# Mutating an antibody against a molybdopterin synthase subunit

The target is the molybdopterin synthase sulfur carrier subunit from Cyanophyceae: MPEPISITVKLFAIYQEAYGQPEVQWQFSEGATVGAVRDRALAEHPKLEAWRDRTRLGLNLQFVADDTPLKDGDEVVLIPPVSGG

The starting antibody Fv, with heavy (H:) and light (L:) chains each numbered sequentially and prefixed to distinguish them from the target: VH: EVQLQESGPSLVKPSQTLSLTCSVTGDSISRNAWSWIRKFPGNKLEYMGYIDYDGDTYYHPSLKSRISITRDTSKNQHYLQLSSVTTEDTATYYCANYNLDYWGEGTLVTVSA VL: DIVLTQSPATLSVTPGDSVSLSCRASQSISEFLHWYQQKSHESPRLLIKYEVERASGIPSRFSGSGSGTDFTLSINSVETEDFGMYFCQQSASLPYTFGGGTKLEIK

Modelled complex:
């Protein structure tokens, strides 16, 4: 069986408030993309759904598209899209 | 550690209102959303609904006319009311957090004349 | 509502056997499929969340996999404490729904 990949998710602002901590460690199926990280956060906290279109995704210190593949050990950042904030 | 415990009458007559309390310890209920689930005889599980951080609710469409989920943050409790019950509402009732990570012990409610 | 169909309904095995439990969704639910164990007189216990992630404290002999509609819970080398009911649950769409369960019993 393929092993799940392990991802560190850094949480800021409304995401950090919802989770009560600055980061979480999550597992995904091999082949998952960065967008799946946001999708899980929104599924777990329905009040965050309003922020879906305004959340930017960072992967290993770079902003990336939703369909960017994840690899084991990657670091994803969920950033609310309010500039300057 | 967060713990949930259901309480309420174990026997309810048809046409009455089933009323249950979920008592939460180890965290404030205002920090989370909370769900009710029931398990019928024969092992069928049904998600009934939730109450969120702001007191807004979601109810299963088949129960919407009979169900009410409320809370009292000062008592750290949330409540299930199901009106106009029939014998088909006989089930074990569970409270849980929104994402169904933590479940209470469950309480069997029998609806019988 | 999204229907989850579990098979088989009952699985009779000897401790030490490896087994697979199936859950099929009536439409794609991505990775929003979770597995629970429920033993007699106990509450459901989360085993696997989001298709593949073991919940805290769950032994590594439990693993999950899937393909958006077809999901599998695998138990490598069943132990005596593993006998009981297993349910899948989807969180892709409200109302959340559960499968009908698979009973894992001693042969």
């Amino acid at each position: 069986m393929p092993e799940p990949i392990s991802i560190t998710v850094k949480l800021f602002a409304i995401y950090q408030e919802a989770y009560g901590q600055p980061e979480v460690q999550w597992q995904f199926s091999e082949g998952a993309t960065v967008g799946a990280v946001r999708d899980r956060a929104l599924a777990e906290h329905p009040k965050l759904e309003a922020w879906r279109d305004r959340t930017r995704l960072g992967l290993n210190l770079q902003f990336v598209a939703d369909d960017t593949p994840l690899k084991d050990g990657d670091e994803v950042v969920l950033i609310p899209p309010v500039s300057g904030g | 550690e967060v713990q949930l415990q259901e309480s309420g009458p174990s026997l309810v007559k048809p046409s009455q209102t089933l009323s249950l309390t979920c008592s939460v310890t180890g965290d404030s209920i205002s920090r989370n959303a909370w769900s009710w689930i029931r398990k019928f005889p024969g092992n069928k599980l049904e998600y009934m609904g939730y109450i969120d951080y702001d007191g807004d609710t979601y109810y299963h469409p088949s129960l919407k006319s009979r169900i009410s989920i409320t809370r009292d943050t000062s008592k750290n409790q949330h409540y299930l009311q199901l009106s106009s019950v029939t014998t088909e509402d006989t089930a074990t009732y569970y409270c849980a957090n929104y994402n169904l990570d933590y479940w209470g012990e469950g309480t069997l409610v029998t609806v019988s004349a | 509502d999204i229907v989850l169909t579990q098979s088989p309904a009952t699985l009779s095995v000897t401790p030490g056997d490896s087994v697979s439990l199936s859950c099929r969704a009536s439409q794609s639910i991505s990775e929003f499929l979770h597995w629970y164990q429920q033993k007699s007189h106990e509450s459901p216990r989360l085993l696997i969340k989001y298709e593949v992630e073991r919940a805290s404290g769950i032994p590594s002999r439990f693993s999950g996999s899937g393909s958006g509609t077809d999901f599998t819970l695998s138990i490598n080398s069943v132990e005596t404490e593993d006998f009981g009911m297993y349910f899948c649950q989807q969180s892709a769409s409200l109302p959340y729904t559960f499968g009908g369960g698979t009973k894992l019993e001693i042969k």

All structures and outcomes here come from a structural model, so they are plausible but untested predictions.

1. H:Y98, in CDR-H3, rests against the target's E44 and P46. Would H:Y98D make the complex more or less stable? Far less stable, the model predicts, and it finds no reliable binding pose. Aspartate probably fails to cover P46 while bringing a negative charge close to E44.

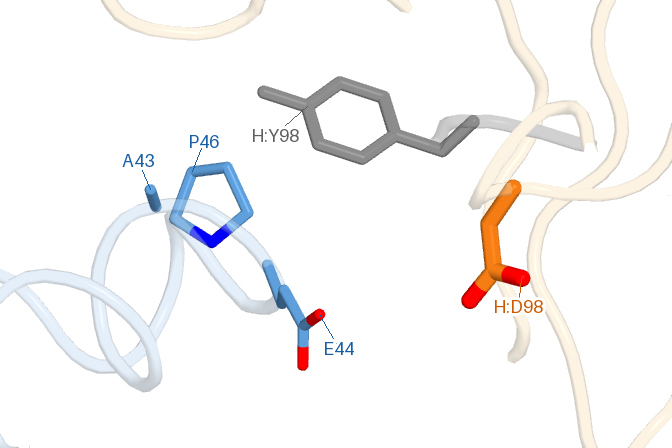
H:Y98D beside A43, E44 and P46, with the old side chain in gray, the new one in orange and target residues in blue. Dashes in these pictures mark polar contacts in a single prediction; the text goes by what most predictions agree on, which may be fewer bonds.

2. L:Y50, in CDR-L2, lies against the target's R40 and E44 and hydrogen-bonds to E44. True or false: with L:Y50T, predicted binding falls below the baseline, the best design so far? True. Threonine still touches R40 but loses E44, probably for lack of reach. The framework residue L:K49 also ends up near R40, an unfavorable pairing of positive charges.

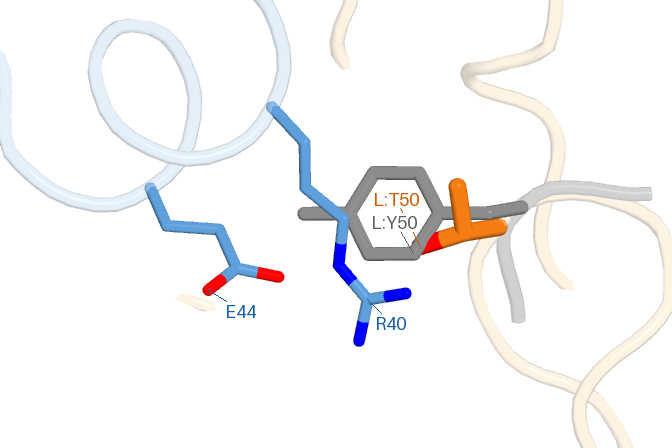
L:Y50T with target residues R40 and E44.

3. L:Y50L puts leucine in place of that same tyrosine against R40 and E44. Is there a binding penalty? Yes, a large predicted one, with no convincing pose. Leucine has neither a flat ring nor a hydroxyl, which suggests that hydrophobic bulk alone does not suit these charged residues.

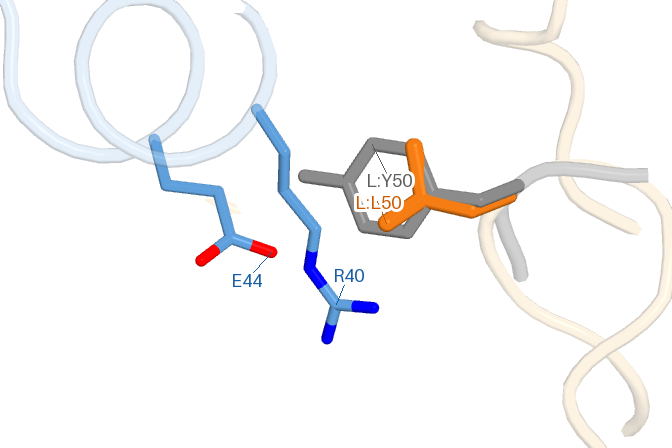
L:Y50L next to the target's R40 and E44.

4. H:N99, in CDR-H3, nestles against the target's E44 and hydrogen-bonds to its backbone. Is H:N99Y good or bad for binding? Very bad, by the model's estimate, and the antibody's placement becomes uncertain. Tyrosine is likely too large for a spot where a compact amide meets the backbone.

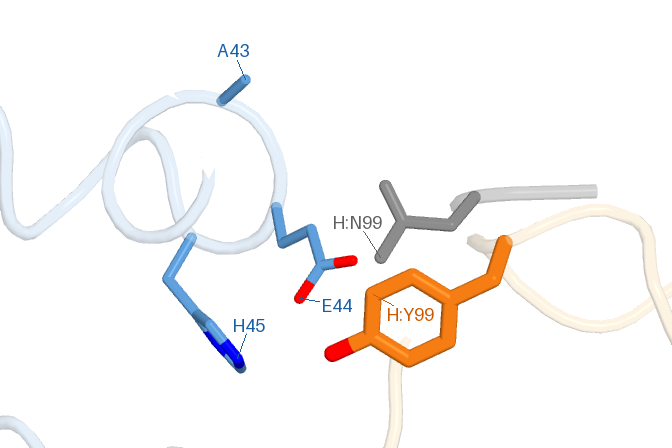
H:N99Y near target residues A43, E44 and H45.

5. H:I29, in CDR-H1, makes no consistent contact with the target. What's the call on H:I29V: keep, cut or indifferent? Indifferent; predicted binding is flat, so the baseline stays. Valine also sits clear of the target, and one carbon fewer seems to matter little here.

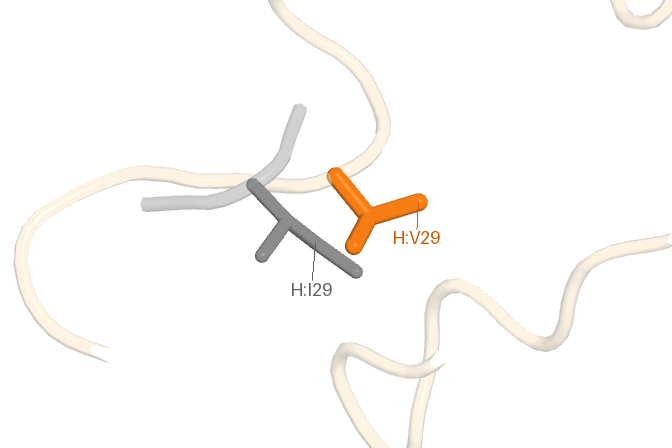
H:I29V, with no target residue close enough to draw.

6. H:Y98S replaces the ring against E44 and P46 with a small, neutral side chain. Does the complex become more or less stable? Much less stable in the prediction, with no dependable pose. Serine adds no charge, so repulsion is unlikely to be the whole story in step 1. Both replacements are probably too short.

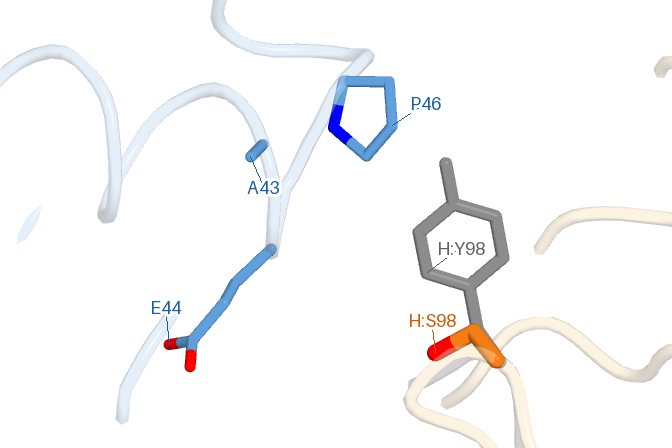
H:Y98S alongside the target's A43, E44 and P46.

7. H:Y53, in CDR-H2, leans on the target's K47 and hydrogen-bonds to its histidine H45. True or false: H:Y53F binds less well than the baseline? True, according to the model. Phenylalanine keeps the K47 contact but cannot make the hydrogen bond, so the missing hydroxyl is the likely cost.

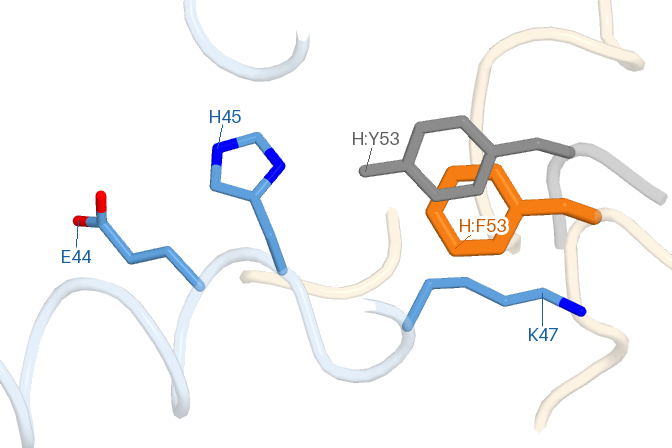
H:Y53F with target residues E44, H45 and K47.

8. H:Y98R puts a long, positive side chain where tyrosine meets E44 and P46. Any penalty for binding? None is predicted, and no bonus either, so tyrosine stays. Arginine reaches P46 and hydrogen-bonds to the E44 backbone, while the bonds from H:Y53 to H45 and from H:N99 to E44 disappear. Gains and losses may cancel, and length seems to matter more here than aromaticity.

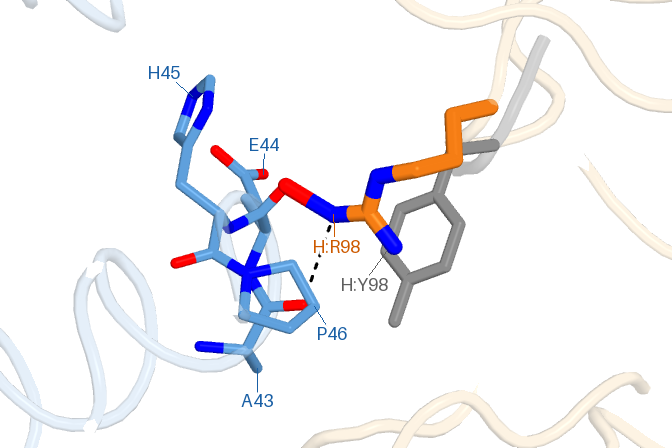
H:Y98R beside the target's A43, E44, H45 and P46.

9. L:V52, in CDR-L2, tucks against the target's P4, F28 and S29. Good or bad for binding: L:V52G? Very bad in the model, which no longer settles on a pose. Glycine probably leaves this largely nonpolar patch uncovered, and it may loosen the loop too.

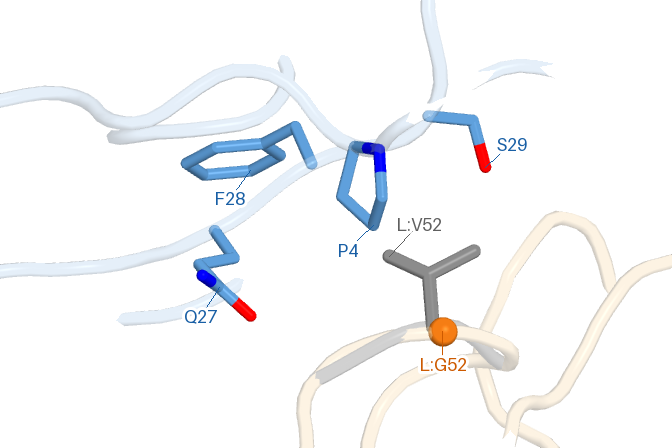
L:V52G laid onto the earlier design's pose, with target residues P4, Q27, F28 and S29.

10. L:R54, also in CDR-L2, only grazes the target's Q27. Should we keep L:R54K, cut it or shrug? Shrug; computed binding is about the same, and arginine stays. Lysine brushes Q27 just as lightly and carries the same charge, which likely explains the tie.

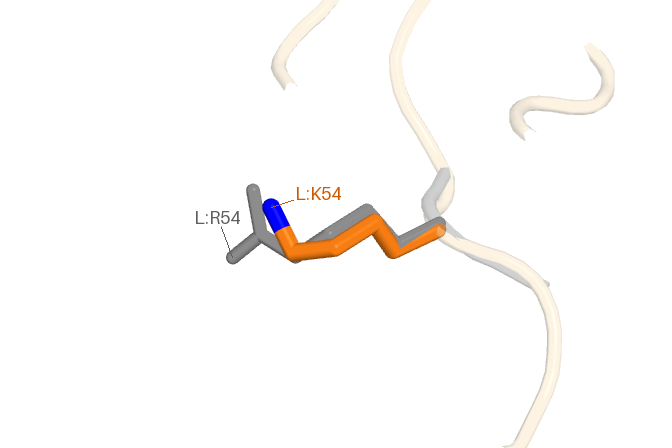
L:R54K, with no target residue near enough to show.

11. L:Y50A trims the tyrosine against R40 and E44 to a methyl group. Would the complex be more or less stable? The prediction is far less stable, without a trustworthy pose. Alanine presumably gives up both the broad packing surface and the hydrogen bond.

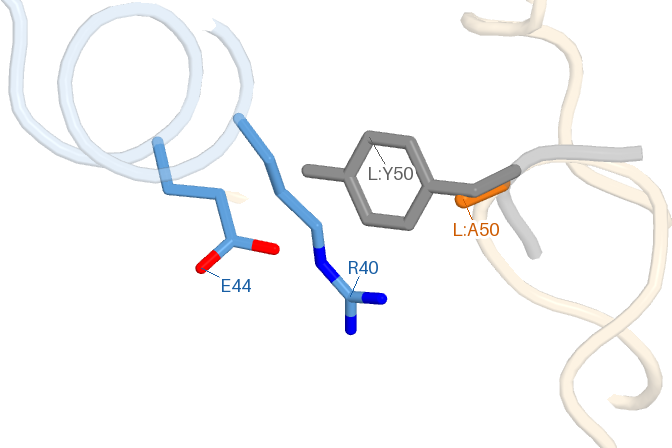
L:Y50A facing target residues R40 and E44.

12. H:N99H swaps the amide bonded to the E44 backbone for a small polar ring. True or false: binding is weaker than the baseline's? True, as modelled. Histidine keeps both the hydrogen bond and the packing against E44, so the contacts don't explain the drop. Together with step 4, it hints that rings fit poorly here.

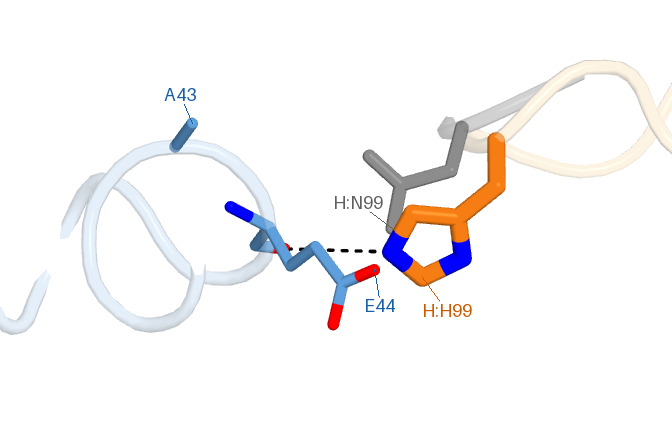
H:N99H next to the target's A43 and E44.

13. L:Y50Q offers R40 and E44 a flexible amide instead of the tyrosine they contact. Does binding pay a penalty? Yes, the predicted penalty is heavy, and no clear pose emerges. Hydrogen-bonding ability alone appears insufficient, and every substitution here points to tyrosine's combination of ring and hydroxyl. Why threonine suffers least is unclear.

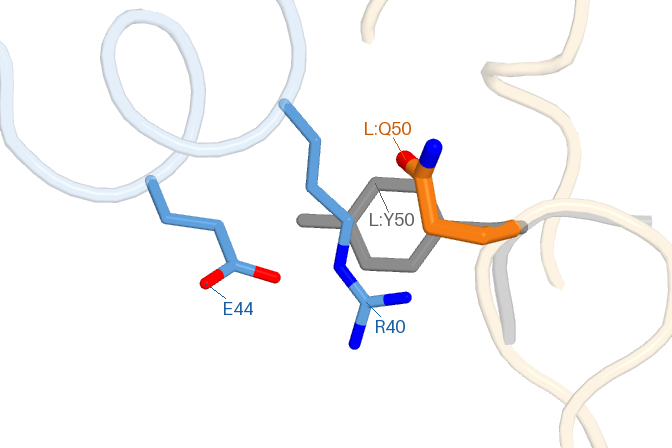
L:Y50Q with the target's R40 and E44.

14. H:A33, in CDR-H1, has no lasting contact with the target. Is H:A33E good or bad for binding? Good, the model says, and it joins the baseline. Glutamate makes no stable contact either, but H:D52 now packs against the target's K47, while H:Y53 loses its bond to H45. The benefit looks indirect, perhaps a loop shift or added negative charge in the region facing K47.

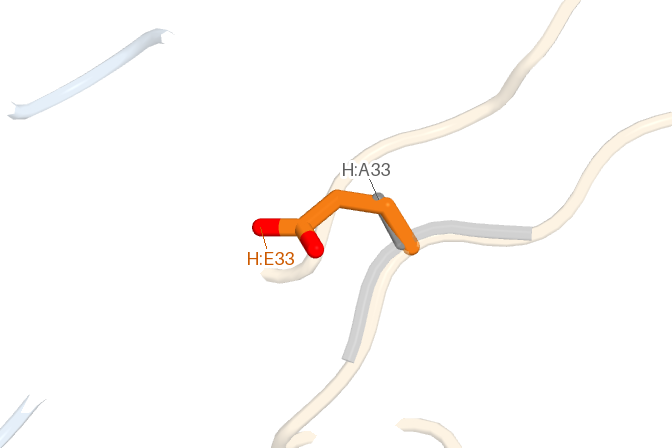
H:A33E, with no target residue within drawing range.

15. L:E31, in CDR-L1, just skims the target's F28. Keep, cut or indifferent on L:E31F? Keep; predicted binding improves, and the mutation joins H:A33E in the baseline. Phenylalanine settles against F28 on a strand and A36 and R40 on a helix. Covering this mostly nonpolar surface probably outweighs the repulsion from L:K49, which now sits close to R40.

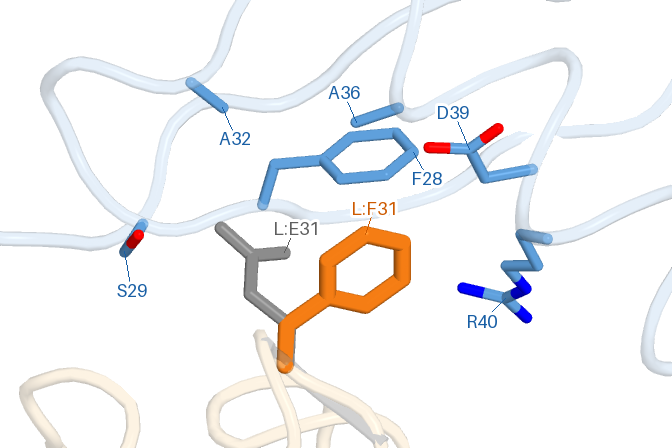
L:E31F among target residues F28, S29, A32, A36, D39 and R40.

16. L:S30, next door in CDR-L1, holds no regular contact with the target. With L:S30R, is the complex more or less stable? More stable in the prediction, so the mutation is carried forward. Arginine lies against the target's D39 and forms a salt bridge with it, likely supplying the reach and charge that serine lacks.

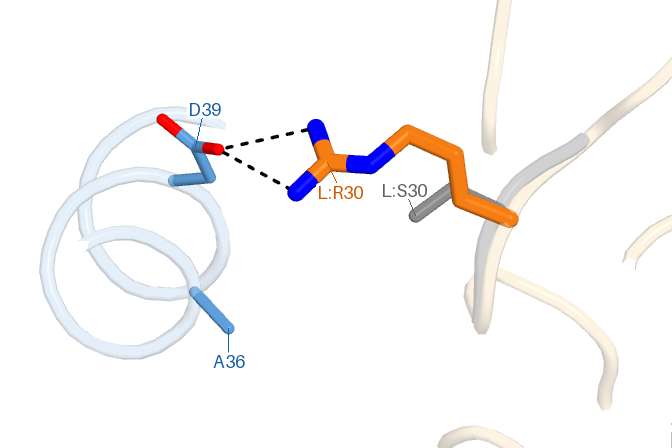
L:S30R near the target's A36 and D39.

The best design combines H:A33E, L:E31F and L:S30R. Its modelled interface is confident, and it is predicted to bind far better than the starting antibody.

Its sequence is: VH: EVQLQESGPSLVKPSQTLSLTCSVTGDSISRNEWSWIRKFPGNKLEYMGYIDYDGDTYYHPSLKSRISITRDTSKNQHYLQLSSVTTEDTATYYCANYNLDYWGEGTLVTVSA VL: DIVLTQSPATLSVTPGDSVSLSCRASQSIRFFLHWYQQKSHESPRLLIKYEVERASGIPSRFSGSGSGTDFTLSINSVETEDFGMYFCQQSASLPYTFGGGTKLEIK

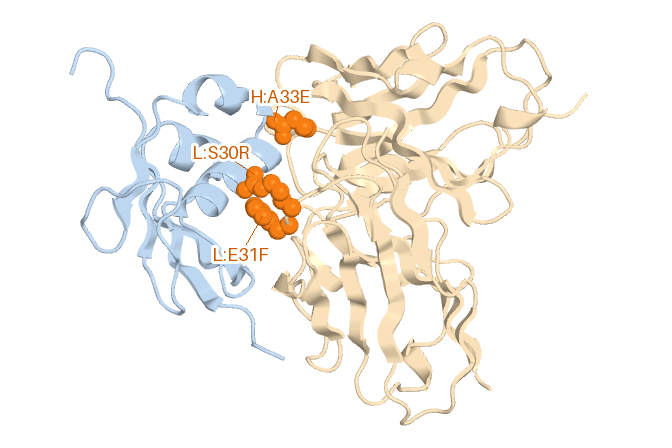
The whole final complex, with the target in pale blue, the binder in pale orange and the changed side chains as orange spheres.

So what does this target want? Along its helical face from A36 to E44, the predictions favor tyrosine at L:50, packing on R40 and hydrogen-bonding to E44, and a compact asparagine at H:99 for the E44 backbone. The target's P46 calls for a large side chain at H:98, either tyrosine or arginine. Its nonpolar patches suit valine at L:52, over P4 and F28, and phenylalanine at L:31, over F28 and A36.

The predictions also favor matching the target's charges. L:R30 pairs with D39, L:E53 with R40, and H:D52, H:D54 and H:D56 with K47 in the final model, though of these only L:R30 is tested by mutation. Glutamate at H:33 seems to help from a distance. Tyrosine is preferred over phenylalanine at H:53, even though the final design lacks its bond to H45.

The changes to avoid, as modelled, are replacing L:Y50, putting short side chains at H:98 or rings at H:99, and stripping L:V52 down to glycine.